User: The target is the AMIN-like domain-containing protein from Corynebacterium.

Target sequence: MFVPGVLTVAALLTACGTGAEVAEPSIATASPERVAATKTQAASPSASALSAAAAPSNPAAPSTFAPPEGAPELTLEDVRVGSHEAYDRVVFEFSGNGLPGYRIQYSEQALQQASGHELAVAGNAILEVLVEGTPMDRLPSNPELVPAGPYQLATGNIAGITNGGTFENQSQFFIGLDQQRPFEVTVMDSPTRLVIDVHR

Starting nanobody, numbered sequentially: DVQLVESGGGLVQAGGSLGLSCAASGTISSDGFVGWYRQAPGKQREMVATSLSGGYTYYADSAKGRFTISRDNAKNTVYLQMNSLKPEDTAVYYCNYLEKSYDGPRPEYWGQGTQVTVSS

Predicted starting complex, target first:
Amino acid sequence: MFVPGVLTVAALLTACGTGAEVAEPSIATASPERVAATKTQAASPSASALSAAAAPSNPAAPSTFAPPEGAPELTLEDVRVGSHEAYDRVVFEFSGNGLPGYRIQYSEQALQQASGHELAVAGNAILEVLVEGTPMDRLPSNPELVPAGPYQLATGNIAGITNGGTFENQSQFFIGLDQQRPFEVTVMDSPTRLVIDVHR
Amino acid sequence: DVQLVESGGGLVQAGGSLGLSCAASGTISSDGFVGWYRQAPGKQREMVATSLSGGYTYYADSAKGRFTISRDNAKNTVYLQMNSLKPEDTAVYYCNYLEKSYDGPRPEYWGQGTQVTVSS
Repeated sequence: MFVPGVLTVAALLTACGTGAEVAEPSIATASPERVAATKTQAASPSASALSAAAAPSNPAAPSTFAPPEGAPELTLEDVRVGSHEAYDRVVFEFSGNGLPGYRIQYSEQALQQASGHELAVAGNAILEVLVEGTPMDRLPSNPELVPAGPYQLATGNIAGITNGGTFENQSQFFIGLDQQRPFEVTVMDSPTRLVIDVHR
Repeated sequence: DVQLVESGGGLVQAGGSLGLSCAASGTISSDGFVGWYRQAPGKQREMVATSLSGGYTYYADSAKGRFTISRDNAKNTVYLQMNSLKPEDTAVYYCNYLEKSYDGPRPEYWGQGTQVTVSS
């Protein structure tokens, strides 16, 4: 592999659609790129397990999508990272009403949604986080969260988080990772939080 | 509370195969993560294979095409079939269960590990 950091960043051609891999709950416009075979159909191997089908191709981490609920009007209050034994966690914490919508997937470039400009993201893989339900007139109350660009947050395999800014009703973030990793998204309440757990 | 116990490790020649099992003392839910990790002497523990909710599986590049993770929910058991073993696969292999949580940190469960040694 050339440089995993893909720092090879060739031309910017690619913007379209997204980083290389997208799963079926995919981007509205680009067809999902099945990076690997479909959902595994591998039979459960027994202890001797030699009758199992050939190991499936390793799929890209799934693209995760959920629509907003309750017509959210959310204000970003905090962004946190934490390390655990088997996963690293990113938390986006909100105040306001409703539940955020989101689309979360790996991308090859961190292109700012509003301007198309490329932003710097630490690490060798970029996980794009689009949050729906954050009106532009509800910018974060913490002024350190408002400017586009890197937050100073890193832990474990999370190399950094870059704010892509808020446009219309969406806020864009990029999580830089050492490599593409499986992840899971959970919305928690009290307070409302969009939680991304990145498997180690 | 879930306890995980690995078995199936041992000594094998390069090119051979081994099947690992991980028995859980409690229910492993289908929406939790299960995985196999390994740690060679002097190295950090690394993921080998993970089974996610929805039936998706992930493998480290070093394991792709050779290893297969599966689970049997009726038996609360997770498996790792390892084929075409190489000396660099020598490590202690750990089973992991990462329970889904809706209100805080995920409960994490690890086995004690089973040694796999691949002779050249």

Model: All structures and binding effects here, however plausible, are computed rather than measured.

User: The first step mutates the binder's Gly55 to Gln, a CDR2 position with no steady target contact. What happens to predicted affinity?

Model: It falls, and the model cannot place the variant reliably. No lost contact explains this, though the loop may need glycine's backbone freedom. The starting sequence remains the working design.

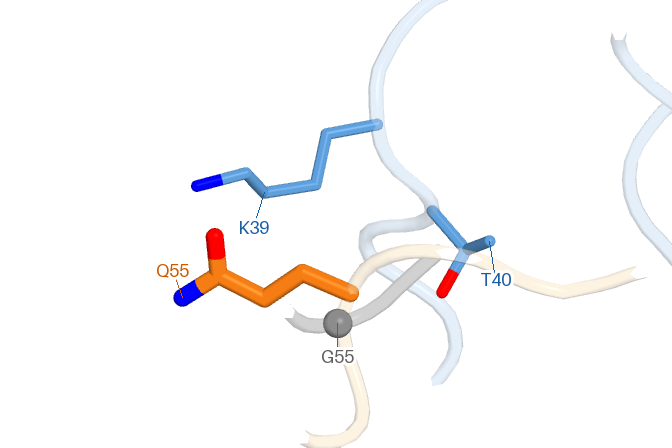
Gly55 to Gln overlaid near target Lys39 and Thr40, with the old side chain gray, the new one orange and target residues blue. Only one of the repeated predictions is pictured each time, with dashes for its possible hydrogen bonds; the discussion ignores those that don't recur across predictions.

User: Next are Gly54 to Tyr, Tyr56 to Thr and Ser101 to Lys. Gly54 has no steady partner, Tyr56 grazes target Glu24, and Ser101 brushes target Thr186 and Met188. Is this a worse binder?

Model: Yes, it is predicted to bind worse, with no dependable pose. Such light contacts explain little, and the three effects cannot be separated.

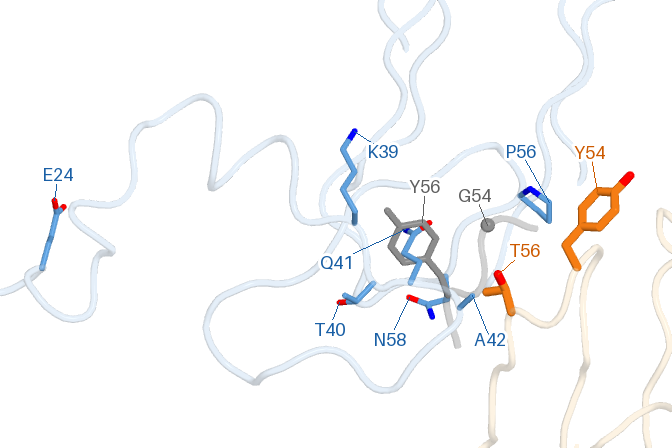
Gly54 to Tyr and Tyr56 to Thr, with target Glu24, Lys39, Pro56 and Asn58.

User: Would Tyr56 to Asp alone, at that faint contact with target Glu24, improve our hit?

Model: No, it is a predicted setback, and the placement becomes uncertain. The ring may matter more than its contact suggests, perhaps by supporting the shape of CDR2.

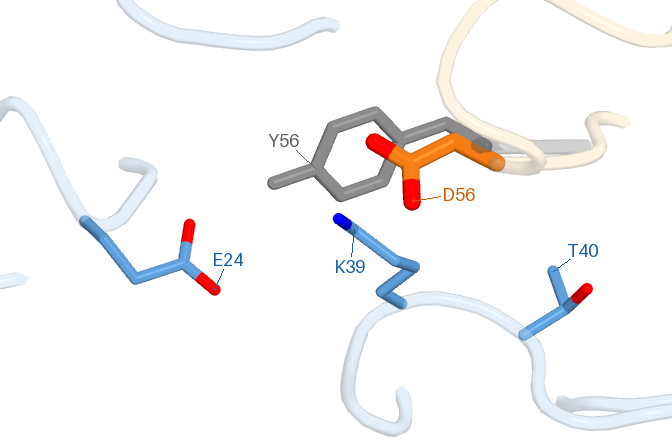
Tyr56 to Asp overlaid near target Glu24, Lys39 and Thr40.

User: Suppose we introduce Phe33 to Arg and Arg106 to Lys. Phe33 in CDR1 rests against target Glu184 and His199. Arg106 in CDR3 forms salt bridges with target Glu184 and Asp197, packs and makes a backbone hydrogen bond with target Tyr87, and lies near the like-charged target Arg89. What would binding do?

Model: It would probably weaken, and no convincing complex emerges. Lysine keeps the charge but may span two carboxylates less well than arginine's broad tip. The mutation at 33 could equally be responsible.

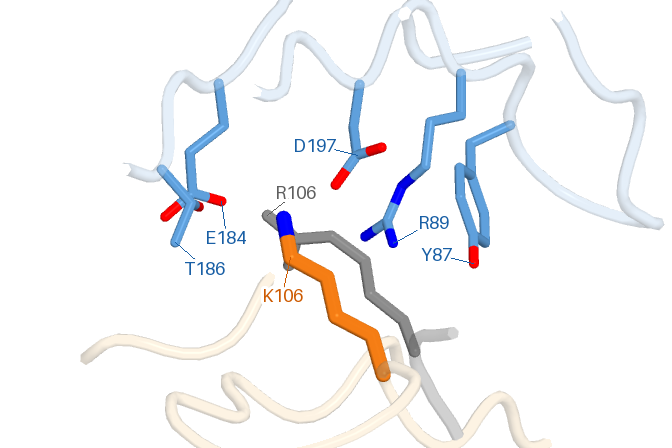
Arg106 to Lys overlaid among target Tyr87, Arg89, Glu184 and Asp197.

User: Take Leu52 to Arg, Gly55 to Thr and Tyr58 to Ser. Leu52 touches target Pro182, Gly55 has no steady contact, and binder Tyr58 lies against target Asn58, Pro59, Pro62 and Pro182. Is this variant an improvement?

Model: No, it is a predicted regression with an unresolved pose. Prolines offer good packing to leucine and aromatic rings, which a charged or small polar group may replace poorly. Position 55 also loses its glycine again.

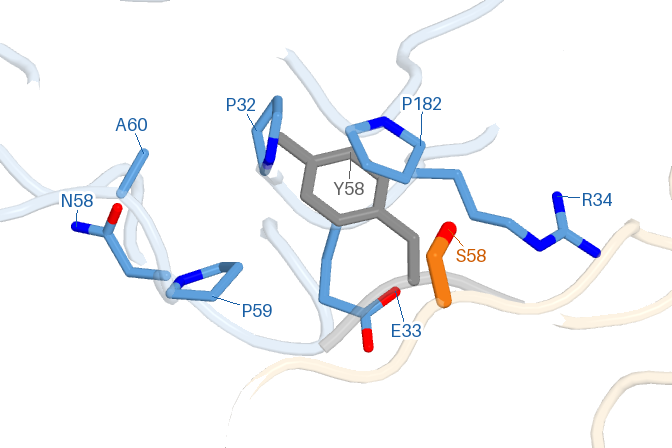
Tyr58 to Ser, with target Asn58, Pro59, Ala60 and Pro182.

User: State whether Asn96 to Trp with Glu108 to Tyr is favourable. Asn96 only skims target Ala86. Glu108 packs along target Glu85, Ala86 and Tyr87 and hydrogen-bonds to the backbone of the first two, despite sharing Glu85's charge.

Model: Unfavourable, by prediction, and the binder finds no trustworthy position. Two large rings may crowd this target loop, and losing the backbone bonds may outweigh any relief from repulsion.

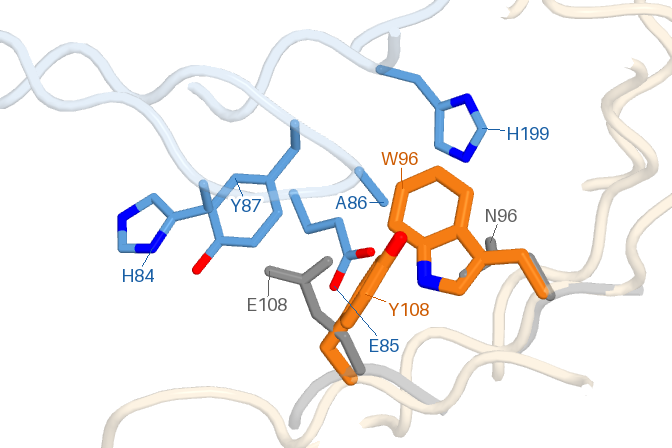
Asn96 to Trp and Glu108 to Tyr overlaid beside target Glu85, Ala86, Tyr87 and His199.

User: What happens to affinity with Tyr56 to Asn, Tyr58 to Asn and Leu98 to Phe? The tyrosines meet target Glu24 and the proline patch respectively, while Leu98 sits against target Ala86 and Tyr87.

Model: Predicted affinity falls, leaving no reliable pose. Stripping both rings from CDR2 plausibly costs packing, and phenylalanine may be too bulky at 98, but neither effect is isolated.

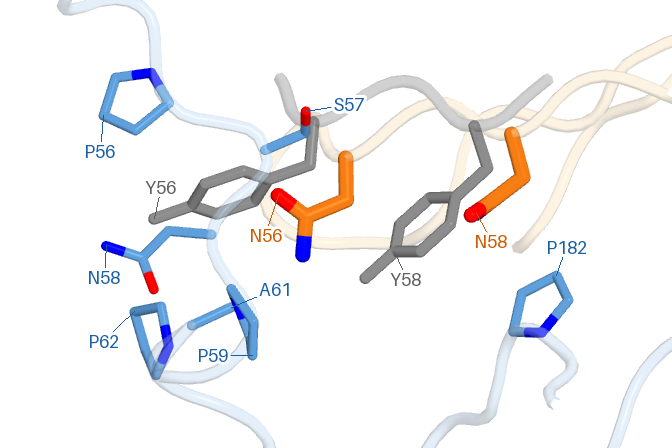
Tyr56 to Asn and Tyr58 to Asn, with target Asn58, Pro59, Pro62 and Pro182.

User: Asp31 lightly touches target Glu184, and Leu52 leans on target Pro182. Is the binder worse after Asp31 to Asn and Leu52 to Tyr?

Model: Yes, it is expected to bind worse, and its docking is doubtful. Removing a negative charge near a glutamate sounds helpful, but any gain may be outweighed by a poor fit at 52.

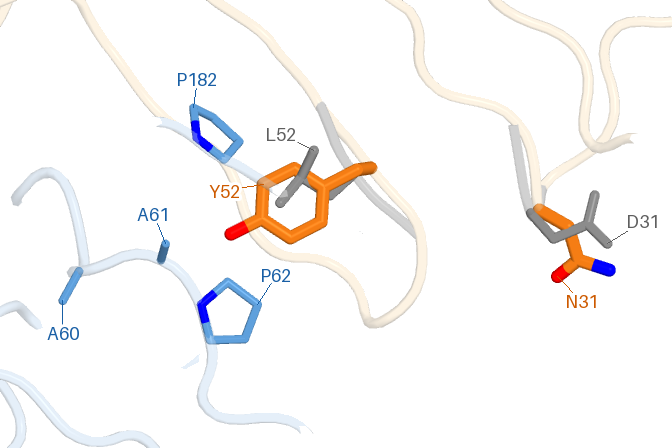
Asp31 to Asn and Leu52 to Tyr overlaid, with target Ala60, Pro62 and Pro182.

User: Would swapping in Phe33 to Ile, Gly55 to Met and Tyr102 to Phe improve our hit? Phe33 contacts target Glu184 and His199, Gly55 nothing steadily, and Tyr102 target Thr186.

Model: No, the prediction is a setback, without a credible pose. Replacing Gly55 already hurts on its own, so this says little about the other two mutations.

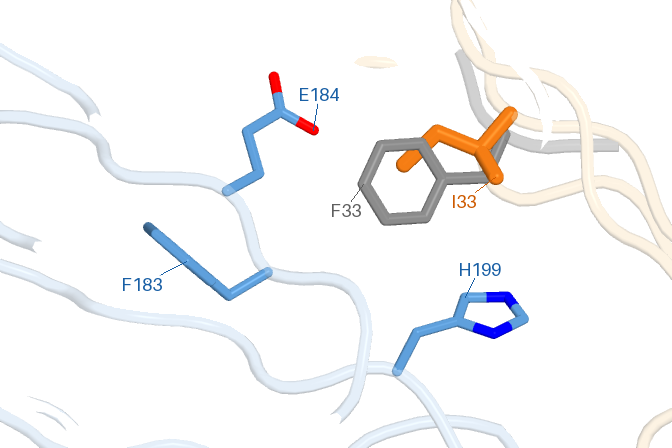
Phe33 to Ile overlaid near target Phe183, Glu184 and His199.

User: Suppose Asp31 to Tyr accompanies Tyr102 to Phe, changing the slight contact with target Glu184 and the packing on target Thr186. What then?

Model: Binding would probably weaken, and the model settles on no clear arrangement. The contacts don't say whether added bulk at 31 or the missing hydroxyl at 102 is responsible. The working design is still the starting sequence.

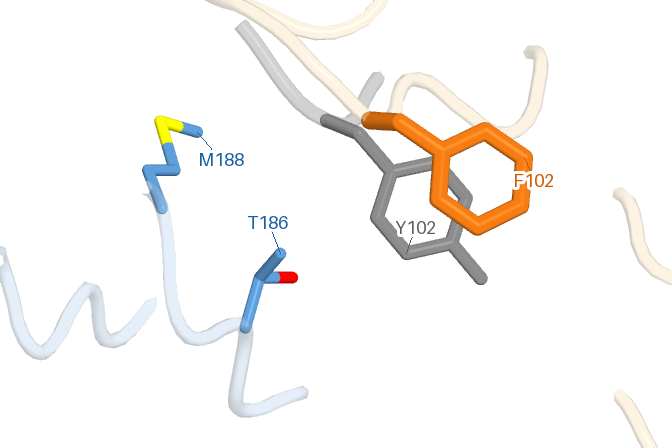
Tyr102 to Phe overlaid beside target Thr186 and Met188.

User: Consider Tyr58 to Phe, Tyr59 to Gln and Tyr102 to Trp. Tyr58 covers the proline patch, Tyr59 touches target Pro56 and makes a backbone hydrogen bond to target Asn58, and Tyr102 rests on target Thr186. Does this represent an improvement?

Model: Yes, a predicted improvement, and it becomes the working design. The pose shifts: Phe58 packs against target Ala60 and Pro182, Gln59 has no steady partner, and Trp102 stays on target Thr186. Unlike serine or asparagine, phenylalanine preserves a ring for the proline, and tryptophan offers a broader surface. Either may help, but the credit belongs to the trio.

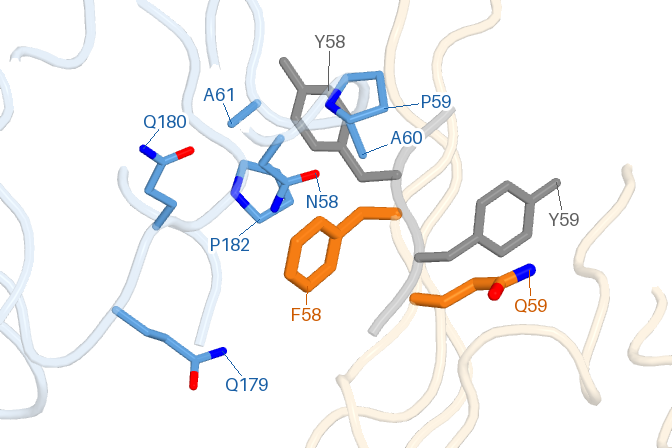
Tyr58 to Phe and Tyr59 to Gln, with target Asn58, Pro59, Ala60 and Pro182.

User: Asn96 now brushes target Ala86 and His199. Is Asn96 to Lys favourable or unfavourable?

Model: Favourable in the prediction, so it joins the working design. Lys96 itself only grazes target Ala86 and Arg200, but the binder repositions. Framework Tyr37 gains a hydrogen bond to the backbone of target Arg200, and Phe58 reaches target Arg181. Meanwhile binder Lys100 and Gly104 lose hydrogen bonds to target Thr186 and Arg89, and Asp103 loses its salt bridge to target Arg193. The benefit seems indirect, since lysine's own contacts don't explain it.

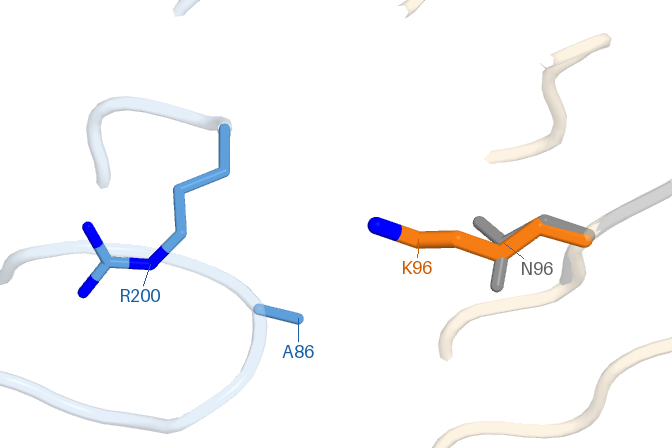
Asn96 to Lys overlaid near target Ala86 and Arg200.

User: What happens to affinity with Leu52 to Ile, Ser53 to Tyr and Arg106 to Thr? Leu52 now packs against target Glu184, Ser53 has no steady contact, and Arg106 holds target Tyr87, Glu184 and Asp197.

Model: Predicted affinity falls sharply, and no believable pose remains. Threonine is short and neutral, so it cannot make either of arginine's salt bridges. That is a likely cause, though the CDR2 mutations may contribute.

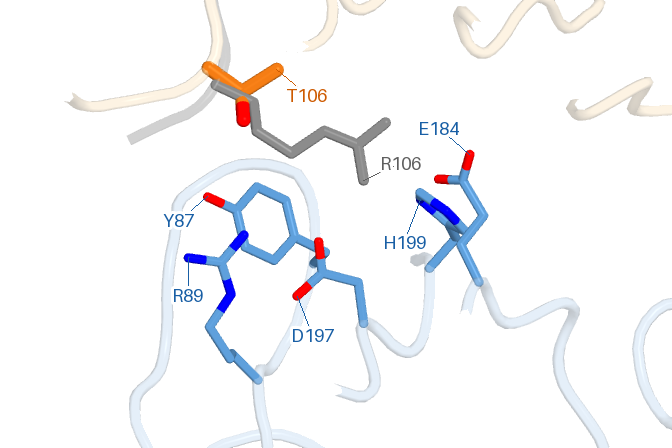
Arg106 to Thr overlaid among target Tyr87, Arg89, Glu184 and Asp197.

User: Phe33 currently lies against target His199. Is the binder worse after Phe33 to Arg alone?

Model: Yes, it is predicted to bind far worse and cannot be placed with confidence. Although target Glu184 and Asp197 are nearby, binder Arg106 already pairs with them. Another long, positive side chain may crowd that arrangement or be left partly buried without a partner.

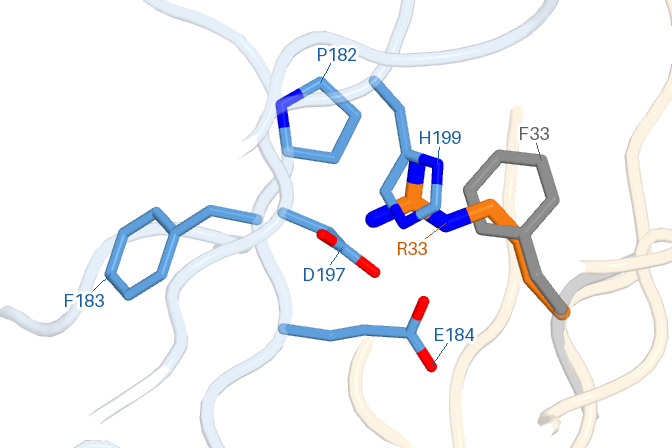
Phe33 to Arg overlaid near target Glu184, Asp197 and His199.

User: Would Phe33 to Ala with Pro105 to Glu improve our hit? Phe33 has that contact with target His199, and Pro105 just skims target Tyr87.

Model: Yes, a predicted improvement, and both enter the working design. Ala33 touches target Glu184 and His199 only lightly, while Glu105 packs against target His84 and hydrogen-bonds to it. As the pose shifts, binder Thr50 meets target Pro182, and Ser101 gains hydrogen bonds to target Arg89 and Thr186. Glutamate suits a histidine donor, and alanine may leave room to settle, but their shares are unknown.

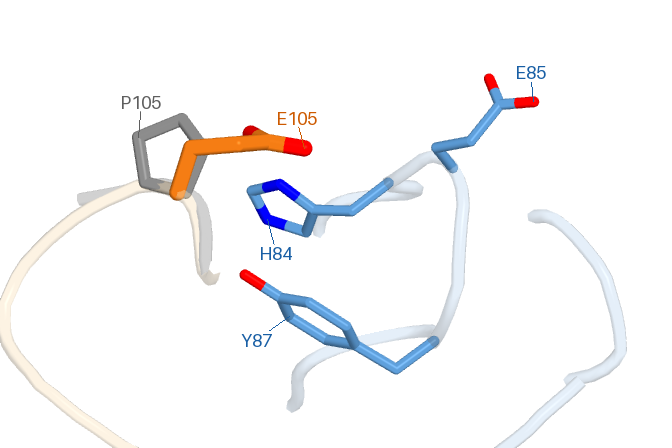
Pro105 to Glu overlaid beside target His84, Glu85 and Tyr87.

User: Suppose we revert Lys96 to Asn, where the lysine only brushes target Ala86. What would happen to binding?

Model: Probably little change at all. Asn96 makes the same faint contact, and the pose adjusts. Binder Arg45 gains a salt bridge to target Glu85, and Thr50 and Leu52 reach target His199. In exchange, Phe58 leaves target Gln180 and Arg181, and Ser101 loses its bond to target Arg89. These trades appear to cancel, suggesting lysine's advantage depends on the surrounding sequence. The working design keeps Lys96.

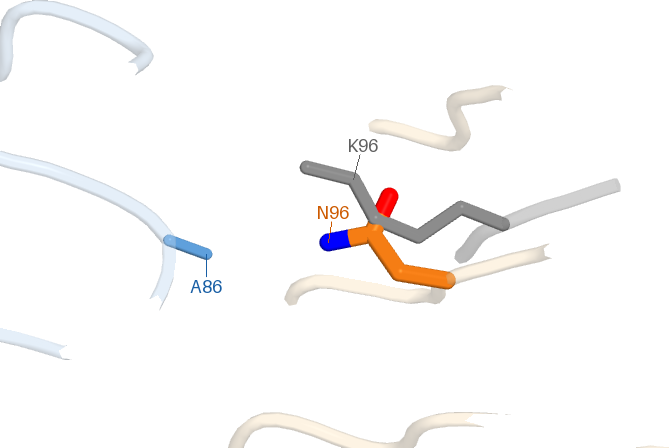
Lys96 to Asn beside target Ala86.

User: Leu52 rests on target Glu184, while Asp103 packs against target Met188 and again forms a salt bridge with target Arg193. Does Leu52 to Arg with Asp103 to Pro represent an improvement?

Model: No, it is a large predicted regression with no well-defined pose. Proline removes the charge that pairs with target Arg193 and may distort CDR3, while arginine may fit poorly in leucine's place. Either could account for it.

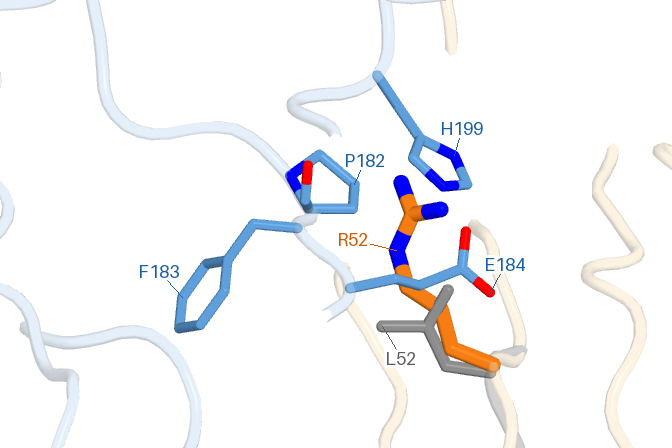
Leu52 to Arg overlaid near target Pro182, Glu184 and His199.

User: Ser101 hydrogen-bonds to target Arg89, Thr186 and Asp197, and Gly104 makes a backbone hydrogen bond to target Tyr87. State whether Ser101 to Asn with Gly104 to Met is favourable.

Model: It is predicted to be unfavourable. Asn101 packs and bonds with target Thr186 but loses the other partners. Met104 merely grazes target Tyr87 and Arg89, without the backbone bond, and binder Asp103 comes off target Met188. Small residues probably let CDR3 lie close enough to make its hydrogen bonds.

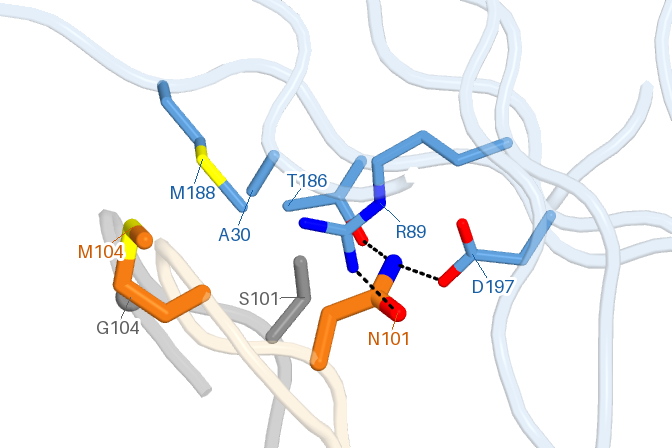
Ser101 to Asn and Gly104 to Met, with target Arg89, Thr186, Met188 and Asp197.

User: Which design is best overall?

Model: The working design carrying Phe33 to Ala, Tyr58 to Phe, Tyr59 to Gln, Asn96 to Lys, Tyr102 to Trp and Pro105 to Glu. It is predicted to bind far better than the start, with a confidently modelled interface.

Its sequence is: DVQLVESGGGLVQAGGSLGLSCAASGTISSDGAVGWYRQAPGKQREMVATSLSGGYTFQADSAKGRFTISRDNAKNTVYLQMNSLKPEDTAVYYCKYLEKSWDGERPEYWGQGTQVTVSS

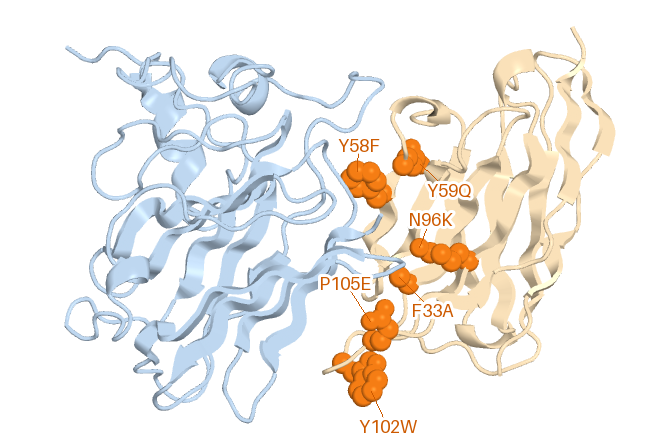
The whole final complex, with the target pale blue, the binder pale orange and side chains that differ from the start as orange spheres.

User: What does this target want from a binder?

Model: The predictions favour a CDR3 that matches the polar groups on the target's strands. Binder Arg106 pairs with target Glu184 and Asp197, Asp103 with target Arg193, and the small Ser101 bonds to target Arg89, Thr186 and Asp197. Backbone hydrogen bonds link Trp102 to target Arg89, and Gly104 and Arg106 to target Tyr87. Glu105 offers an acceptor to target His84, while Leu98 and Glu108 pack against target Ala86.

They also favour compact, largely nonpolar packing around target Pro182, supplied by binder Met47, Thr50 and a ring at 58. Beside these, Leu52 covers target Glu184 and Tyr56 meets target Pro62. Alanine suits 33, at least alongside Glu105, and lysine at 96 helps only in some settings.

The clearest things to avoid, each tested alone, are arginine at 33, glutamine in place of Gly55 and aspartate in place of Tyr56. Combined mutations also argue, less firmly, against replacing Leu52, Asp103 or Arg106, losing the ring at 58, and enlarging Ser101 or Gly104.